Researcher: The target is small ribosomal subunit protein bS6 from Epsilonproteobacteria.

Target sequence: MRHYETMFILKPTLVEEEIKSKIEFYKEVITKHHGVIETSLDMGMRNLAYEIKKHKRGYYYVAYFKAEPSMIVELERLYRINEDVLRFIVIKYESKKEVEAWHALVDRANKKPSHAKEKHEKTEHTHSHHTEEAESVGSHSE

Starting binder: QSEREKLFKFIIKKFTKKGISPELIERFFLAVFPLLQDDSEVENLKKYIEKNPDEIIKLVKKNDFSGVRITVLEILDKQ

Modeller: Every structure and binding outcome here is a computer prediction, not a measurement.

Researcher: Is tyrosine in place of Leu30, in the binder's second helix, worth it?

Modeller: Probably not; binding is predicted to fall. Leucine packs against the target's Met7, Arg87 and Ile89. Tyrosine yields no reliable pose, but may be too bulky or polar for that largely greasy patch.

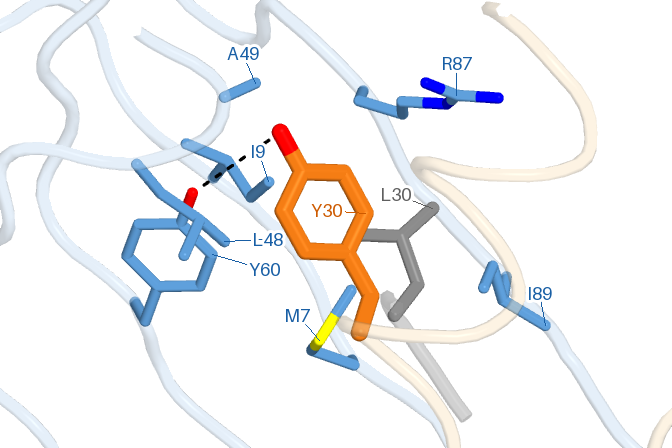
Tyrosine in place of Leu30 near Met7, Arg87 and Ile89, with the old side chain gray, the new orange and target residues blue. In every panel, a dashed line is a polar contact in that particular model; the discussion ignores those that don't recur across predictions.

Researcher: Would tryptophan in place of Asp77, in helix five, hurt the binder's grip?

Modeller: Yes, the predicted grip weakens. Aspartate only grazes the target's Arg108, though losing a negative charge there might matter. The variant's placement is too uncertain to tell.

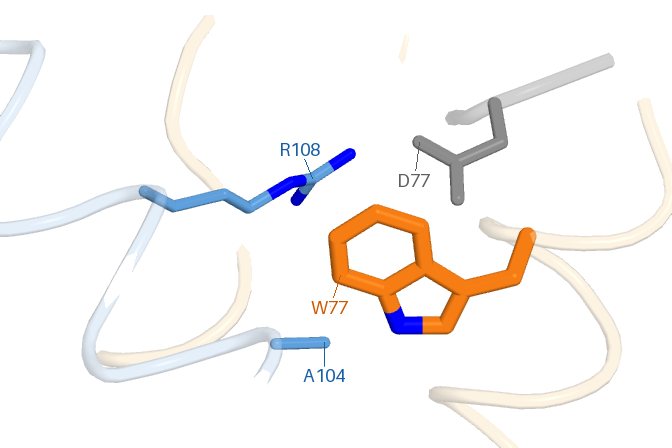
Tryptophan in place of Asp77, beside target Ala104 and Arg108.

Researcher: How do phenylalanine in place of Ile12, isoleucine in place of Pro22 and valine in place of Ser66 affect the bound state?

Modeller: Its predicted stability is about the same. Ile12 and Pro22 have no lasting target contacts. Valine cannot reproduce serine's hydrogen bond to the target's Glu98, but without a trustworthy pose, any compensation is unknown.

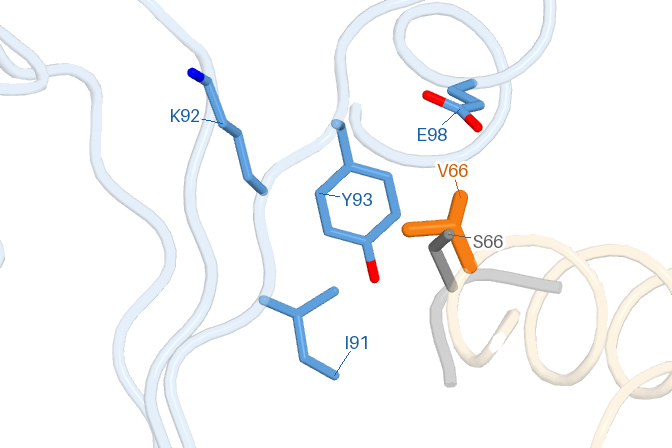
Valine in place of Ser66, near target Tyr93 and Glu98.

Researcher: With valine in place of Glu26 and lysine in place of both Leu30 and Leu76, is binding kept, gained or lost?

Modeller: Some is expected to be lost, and the pose is unresolved. Valine cannot keep Glu26's salt bridge to the target's Arg87, and Lys30 could put positive charge beside that arginine. Leu76 has no steady contact. The effects cannot be separated.

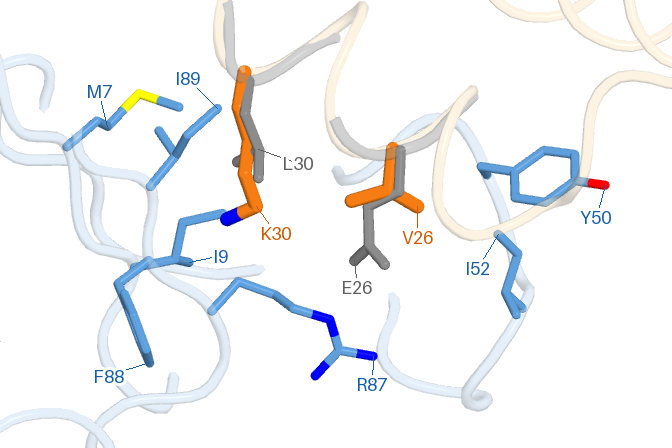
Lysine in place of Leu30 and valine in place of Glu26, overlaid on the earlier pose near target Met7, Arg87 and Ile89.

Researcher: Is it worth putting valine in place of both Glu23 and Glu26, with phenylalanine in place of Arg69?

Modeller: Probably not; weaker binding is predicted. Glu23 makes no regular contact, but Glu26 and Arg69 pair with the target's Arg87 and Glu5. Losing both salt bridges is a plausible cause, though no dependable pose emerges.

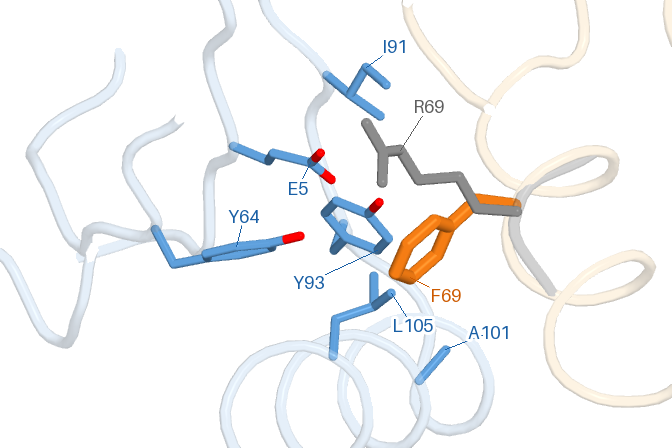
Phenylalanine in place of Arg69, overlaid on the earlier pose near target Glu5 and Ile91.

Researcher: Would tyrosine in place of Phe8, glutamate in place of Phe33 and alanine in place of Ser66 hurt?

Modeller: No, predicted binding improves, and this becomes the incumbent. Tyr8 rests on the target's Ala49, as phenylalanine did. Position 33, previously without a steady partner, now forms a salt bridge with the target's Arg46 and packs on its Tyr60. Ala66 gives up the hydrogen bond but lies against the target's Tyr93 and Glu98, while binder Arg69 leaves target Ile91. No single change can take the credit.

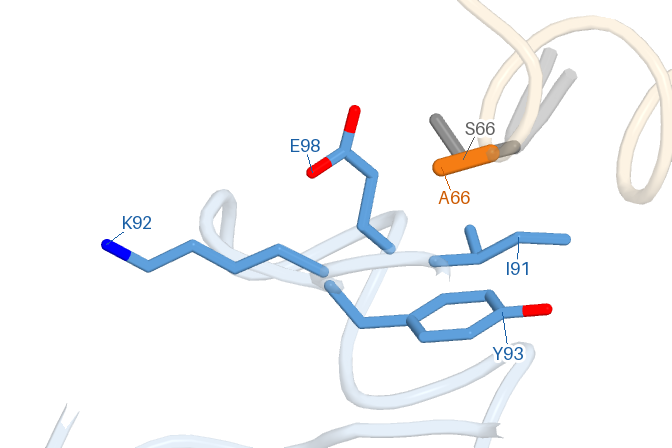
Alanine in place of Ser66, near target Tyr93 and Glu98.

Researcher: What does phenylalanine in place of Tyr48, in helix three, do to the bound state?

Modeller: It is essentially unaltered in the prediction. Neither ring engages the target, so the hydroxyl appears dispensable.

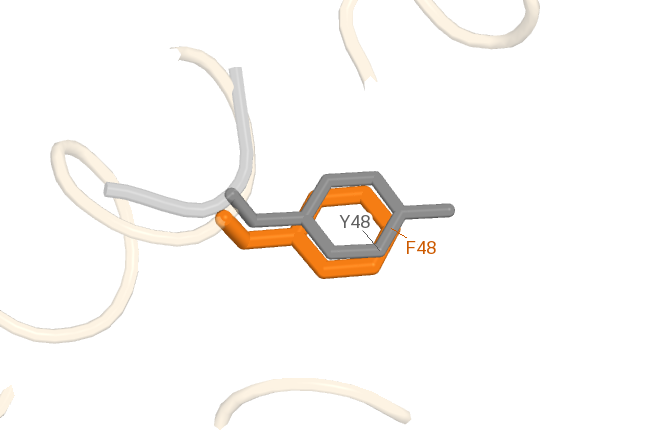
Phenylalanine in place of Tyr48, with no target residue close enough to draw.

Researcher: Does lysine in place of Arg69, in helix five, keep, gain or lose binding?

Modeller: A large gain is predicted, making this the incumbent. Lysine retains the salt bridge to the target's Glu5 and adds packing against its Ile91, Tyr93 and Leu105. Binder Leu35 also reaches that Leu105. Lysine's slimmer tip probably fits where arginine's broad guanidinium group cannot, satisfying the charge while its carbon chain meets hydrophobic neighbours.

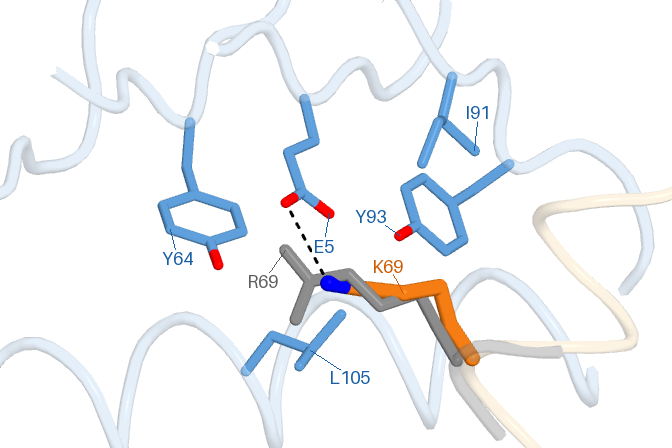
Lysine in place of Arg69, among target Glu5, Ile91, Tyr93 and Leu105.

Researcher: Are leucine in place of Ala31, arginine in place of Glu33 and phenylalanine in place of Glu74 worthwhile?

Modeller: No; predicted binding falls sharply. Leu31 packs on the target's Ile89 and Ile91, which alanine only brushed, but binder Leu30 loses that Ile89. Glu33, hydrogen-bonded to target Tyr60 in the incumbent, gives way to an arginine that pairs with target Glu118 yet sits near the positive Arg46. Phe74 forfeits a salt bridge to target Lys97. Poorer charge matching may outweigh the added packing.

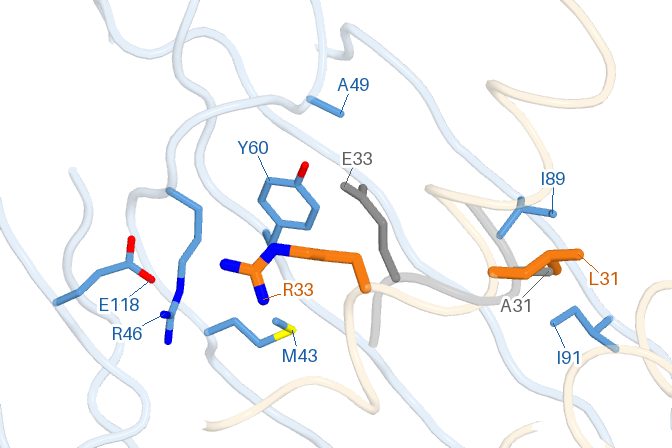
Arginine in place of Glu33 and leucine in place of Ala31, near target Arg46, Tyr60, Ile89 and Glu118.

Researcher: Would tryptophan in place of Glu26, valine in place of Arg27 and isoleucine in place of Pro34 loosen the grip?

Modeller: Yes, in the prediction. Trp26 spreads across the target's Ile9 and its loop around Tyr50, but sacrifices the Arg87 salt bridge and Tyr50 hydrogen bond. Val27 keeps arginine's contact with target Ile89. Ile34 leaves the target's Met7 for Leu41 and Tyr64, keeping Val62. Broader contact seemingly fails to replace the specific pairings.

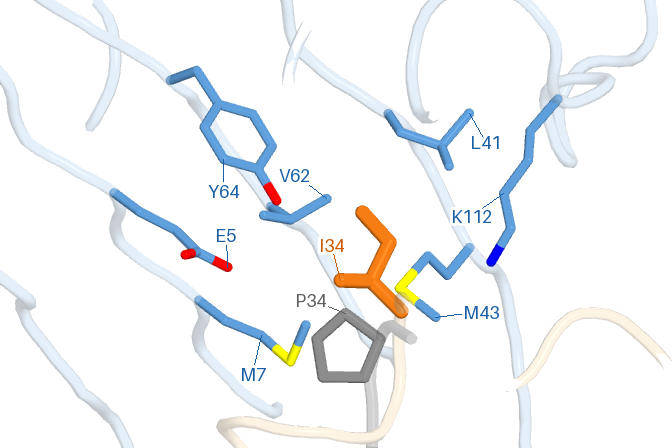
Isoleucine in place of Pro34, near target Met7, Leu41, Val62 and Tyr64.

Researcher: How does lysine in place of Glu55, in helix four, affect the complex?

Modeller: Its computed stability barely moves. Neither residue holds a target contact, which probably explains why reversing the charge is tolerated.

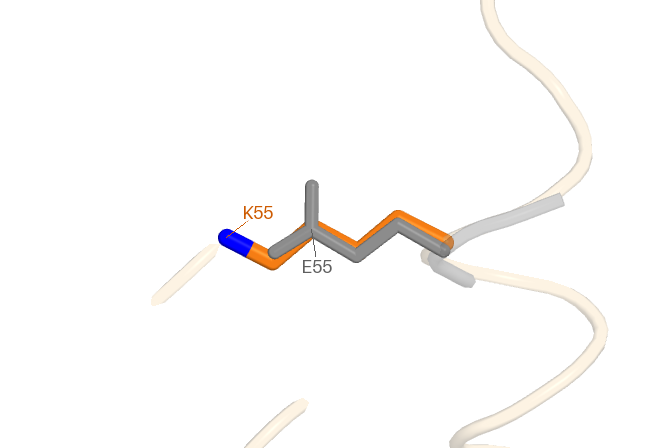
Lysine in place of Glu55, with no target residue close enough to draw.

Researcher: Is binding kept, gained or lost with phenylalanine in place of Glu33, aspartate in place of Glu41 and glycine in place of Asn63?

Modeller: It is expected to be kept. Phe33 trades the target's Tyr60 for Ala49. The shorter Asp41 loses a salt bridge to target Arg108, which binder Leu73 now touches. Position 63 stays out of contact. So neither glutamate looks indispensable, and the incumbent stands.

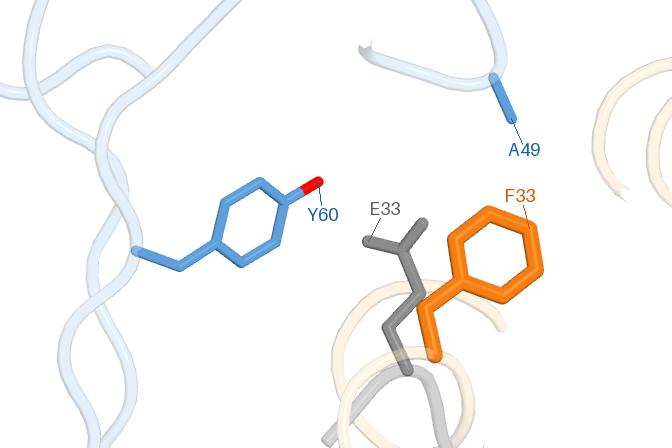
Phenylalanine in place of Glu33, near target Ala49 and Tyr60.

Researcher: Is glutamine in place of Arg27, in helix two, worth it?

Modeller: Not for binding; little difference is expected. Both lie against the target's Ile89, suggesting that packing matters more than charge here. Binder Leu35 loses its backbone hydrogen bond to target Arg108 without evident cost.

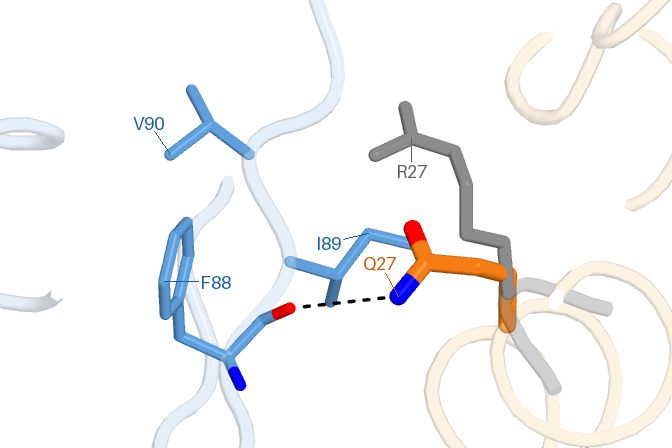
Glutamine in place of Arg27, beside target Phe88, Ile89 and Val90.

Researcher: Would methionine in place of Leu30, proline in place of Ala31 and alanine in place of Phe65 hurt?

Modeller: Yes, modelled binding weakens. Met30 adds the target's Ile9 and Phe88 to leucine's contacts, Pro31 meets its Ile89 and Ile91, and Ala65 still touches Ile91. However, binder Lys69 loses its packing on that Ile91 and on Tyr93. Proline may strain the second helix, and removing the ring may leave a gap.

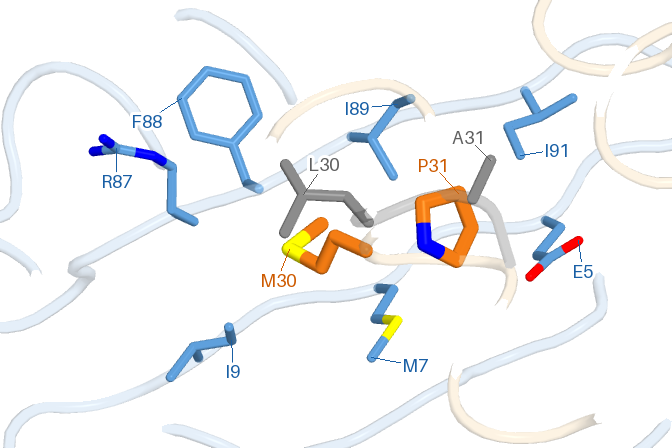
Methionine in place of Leu30 and proline in place of Ala31, near target Met7, Ile9, Ile89 and Ile91.

Researcher: What happens to the bound state with asparagine in place of Glu33, tyrosine in place of Leu36 and isoleucine in place of Ala66?

Modeller: It is predicted to be strongly destabilised, and the binder shifts. Asn33 loses the hydrogen bond to target Tyr60, while Tyr36, in a loop, skims the target's Arg108 instead of Arg46. Ile66 adds target Ile91 to alanine's contacts, and its bulk may displace the binder. Binder Leu30 also comes off target Arg87. Which change is responsible remains unclear.

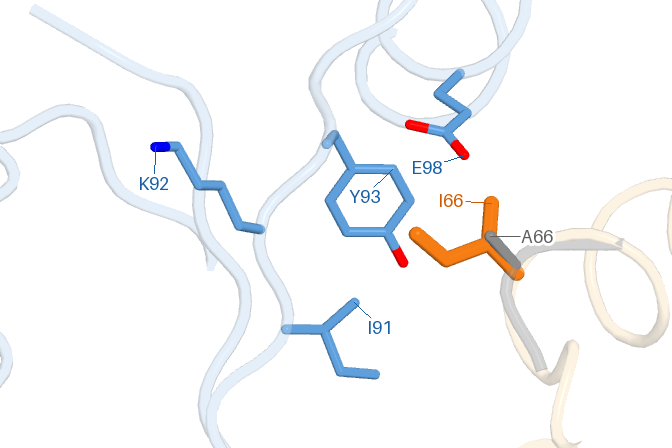
Isoleucine in place of Ala66, with the old binder overlaid on the new pose near target Ile91, Tyr93 and Glu98.

Researcher: Does glutamate in place of Gln37, in the same loop, keep, gain or lose binding?

Modeller: It should keep it, by the prediction. Both residues rest against the target's Lys112, and the added charge forms no salt bridge.

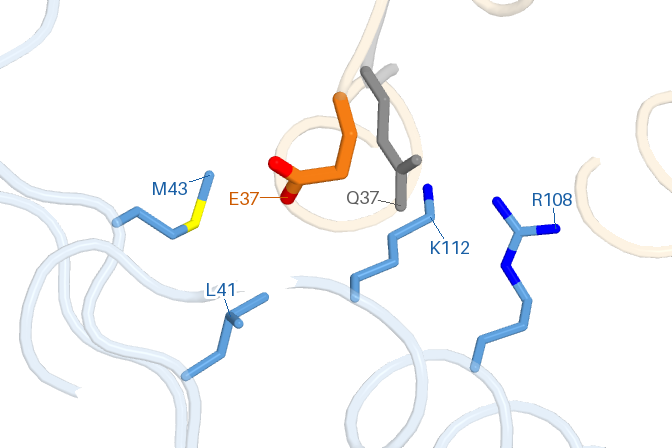
Glutamate in place of Gln37, near target Arg108 and Lys112.

Researcher: Which design is best, and what does this target want?

Modeller: The incumbent carrying Tyr8, Glu33, Ala66 and Lys69, with a confidently modelled interface and far better predicted binding than the start.

Final binder: QSEREKLYKFIIKKFTKKGISPELIERFFLAVEPLLQDDSEVENLKKYIEKNPDEIIKLVKKNDFAGVKITVLEILDKQ

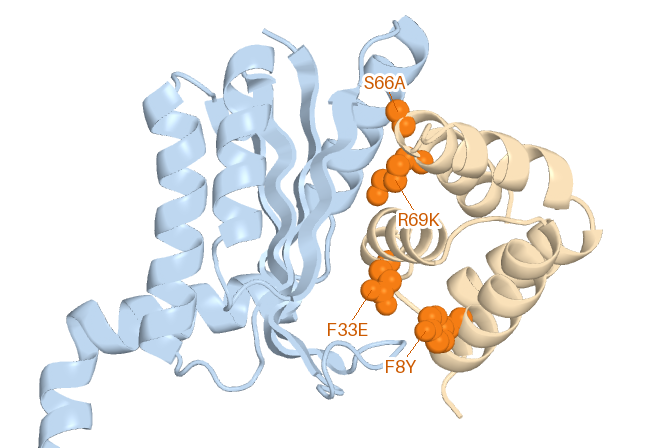
The final complex, with the target pale blue, the binder pale orange and changed side chains as orange spheres.

Modeller: The predictions favor hydrophobic packing flanked by matched charges, mainly from the binder's second and fifth helices. The clearest preference is lysine at 69, pairing with the target's Glu5 while lying against its Ile91, Tyr93 and Leu105. Leucine suits position 30, over the target's Met7 and Ile89.

On evidence from grouped changes, they also favor glutamates at 26 and 74 opposite the target's Arg87 and Lys97, small residues at 31 and 66, Pro34 against target Met7, and Phe65 against target Ile91. Binder positions 27, 37, 48 and 55 tolerate the replacements tried.

They disfavor large aromatics at 30 and 77, and probably positive charge facing the target's Arg46 or trading salt bridges for bulk. Touching more target residues does not by itself improve predicted binding.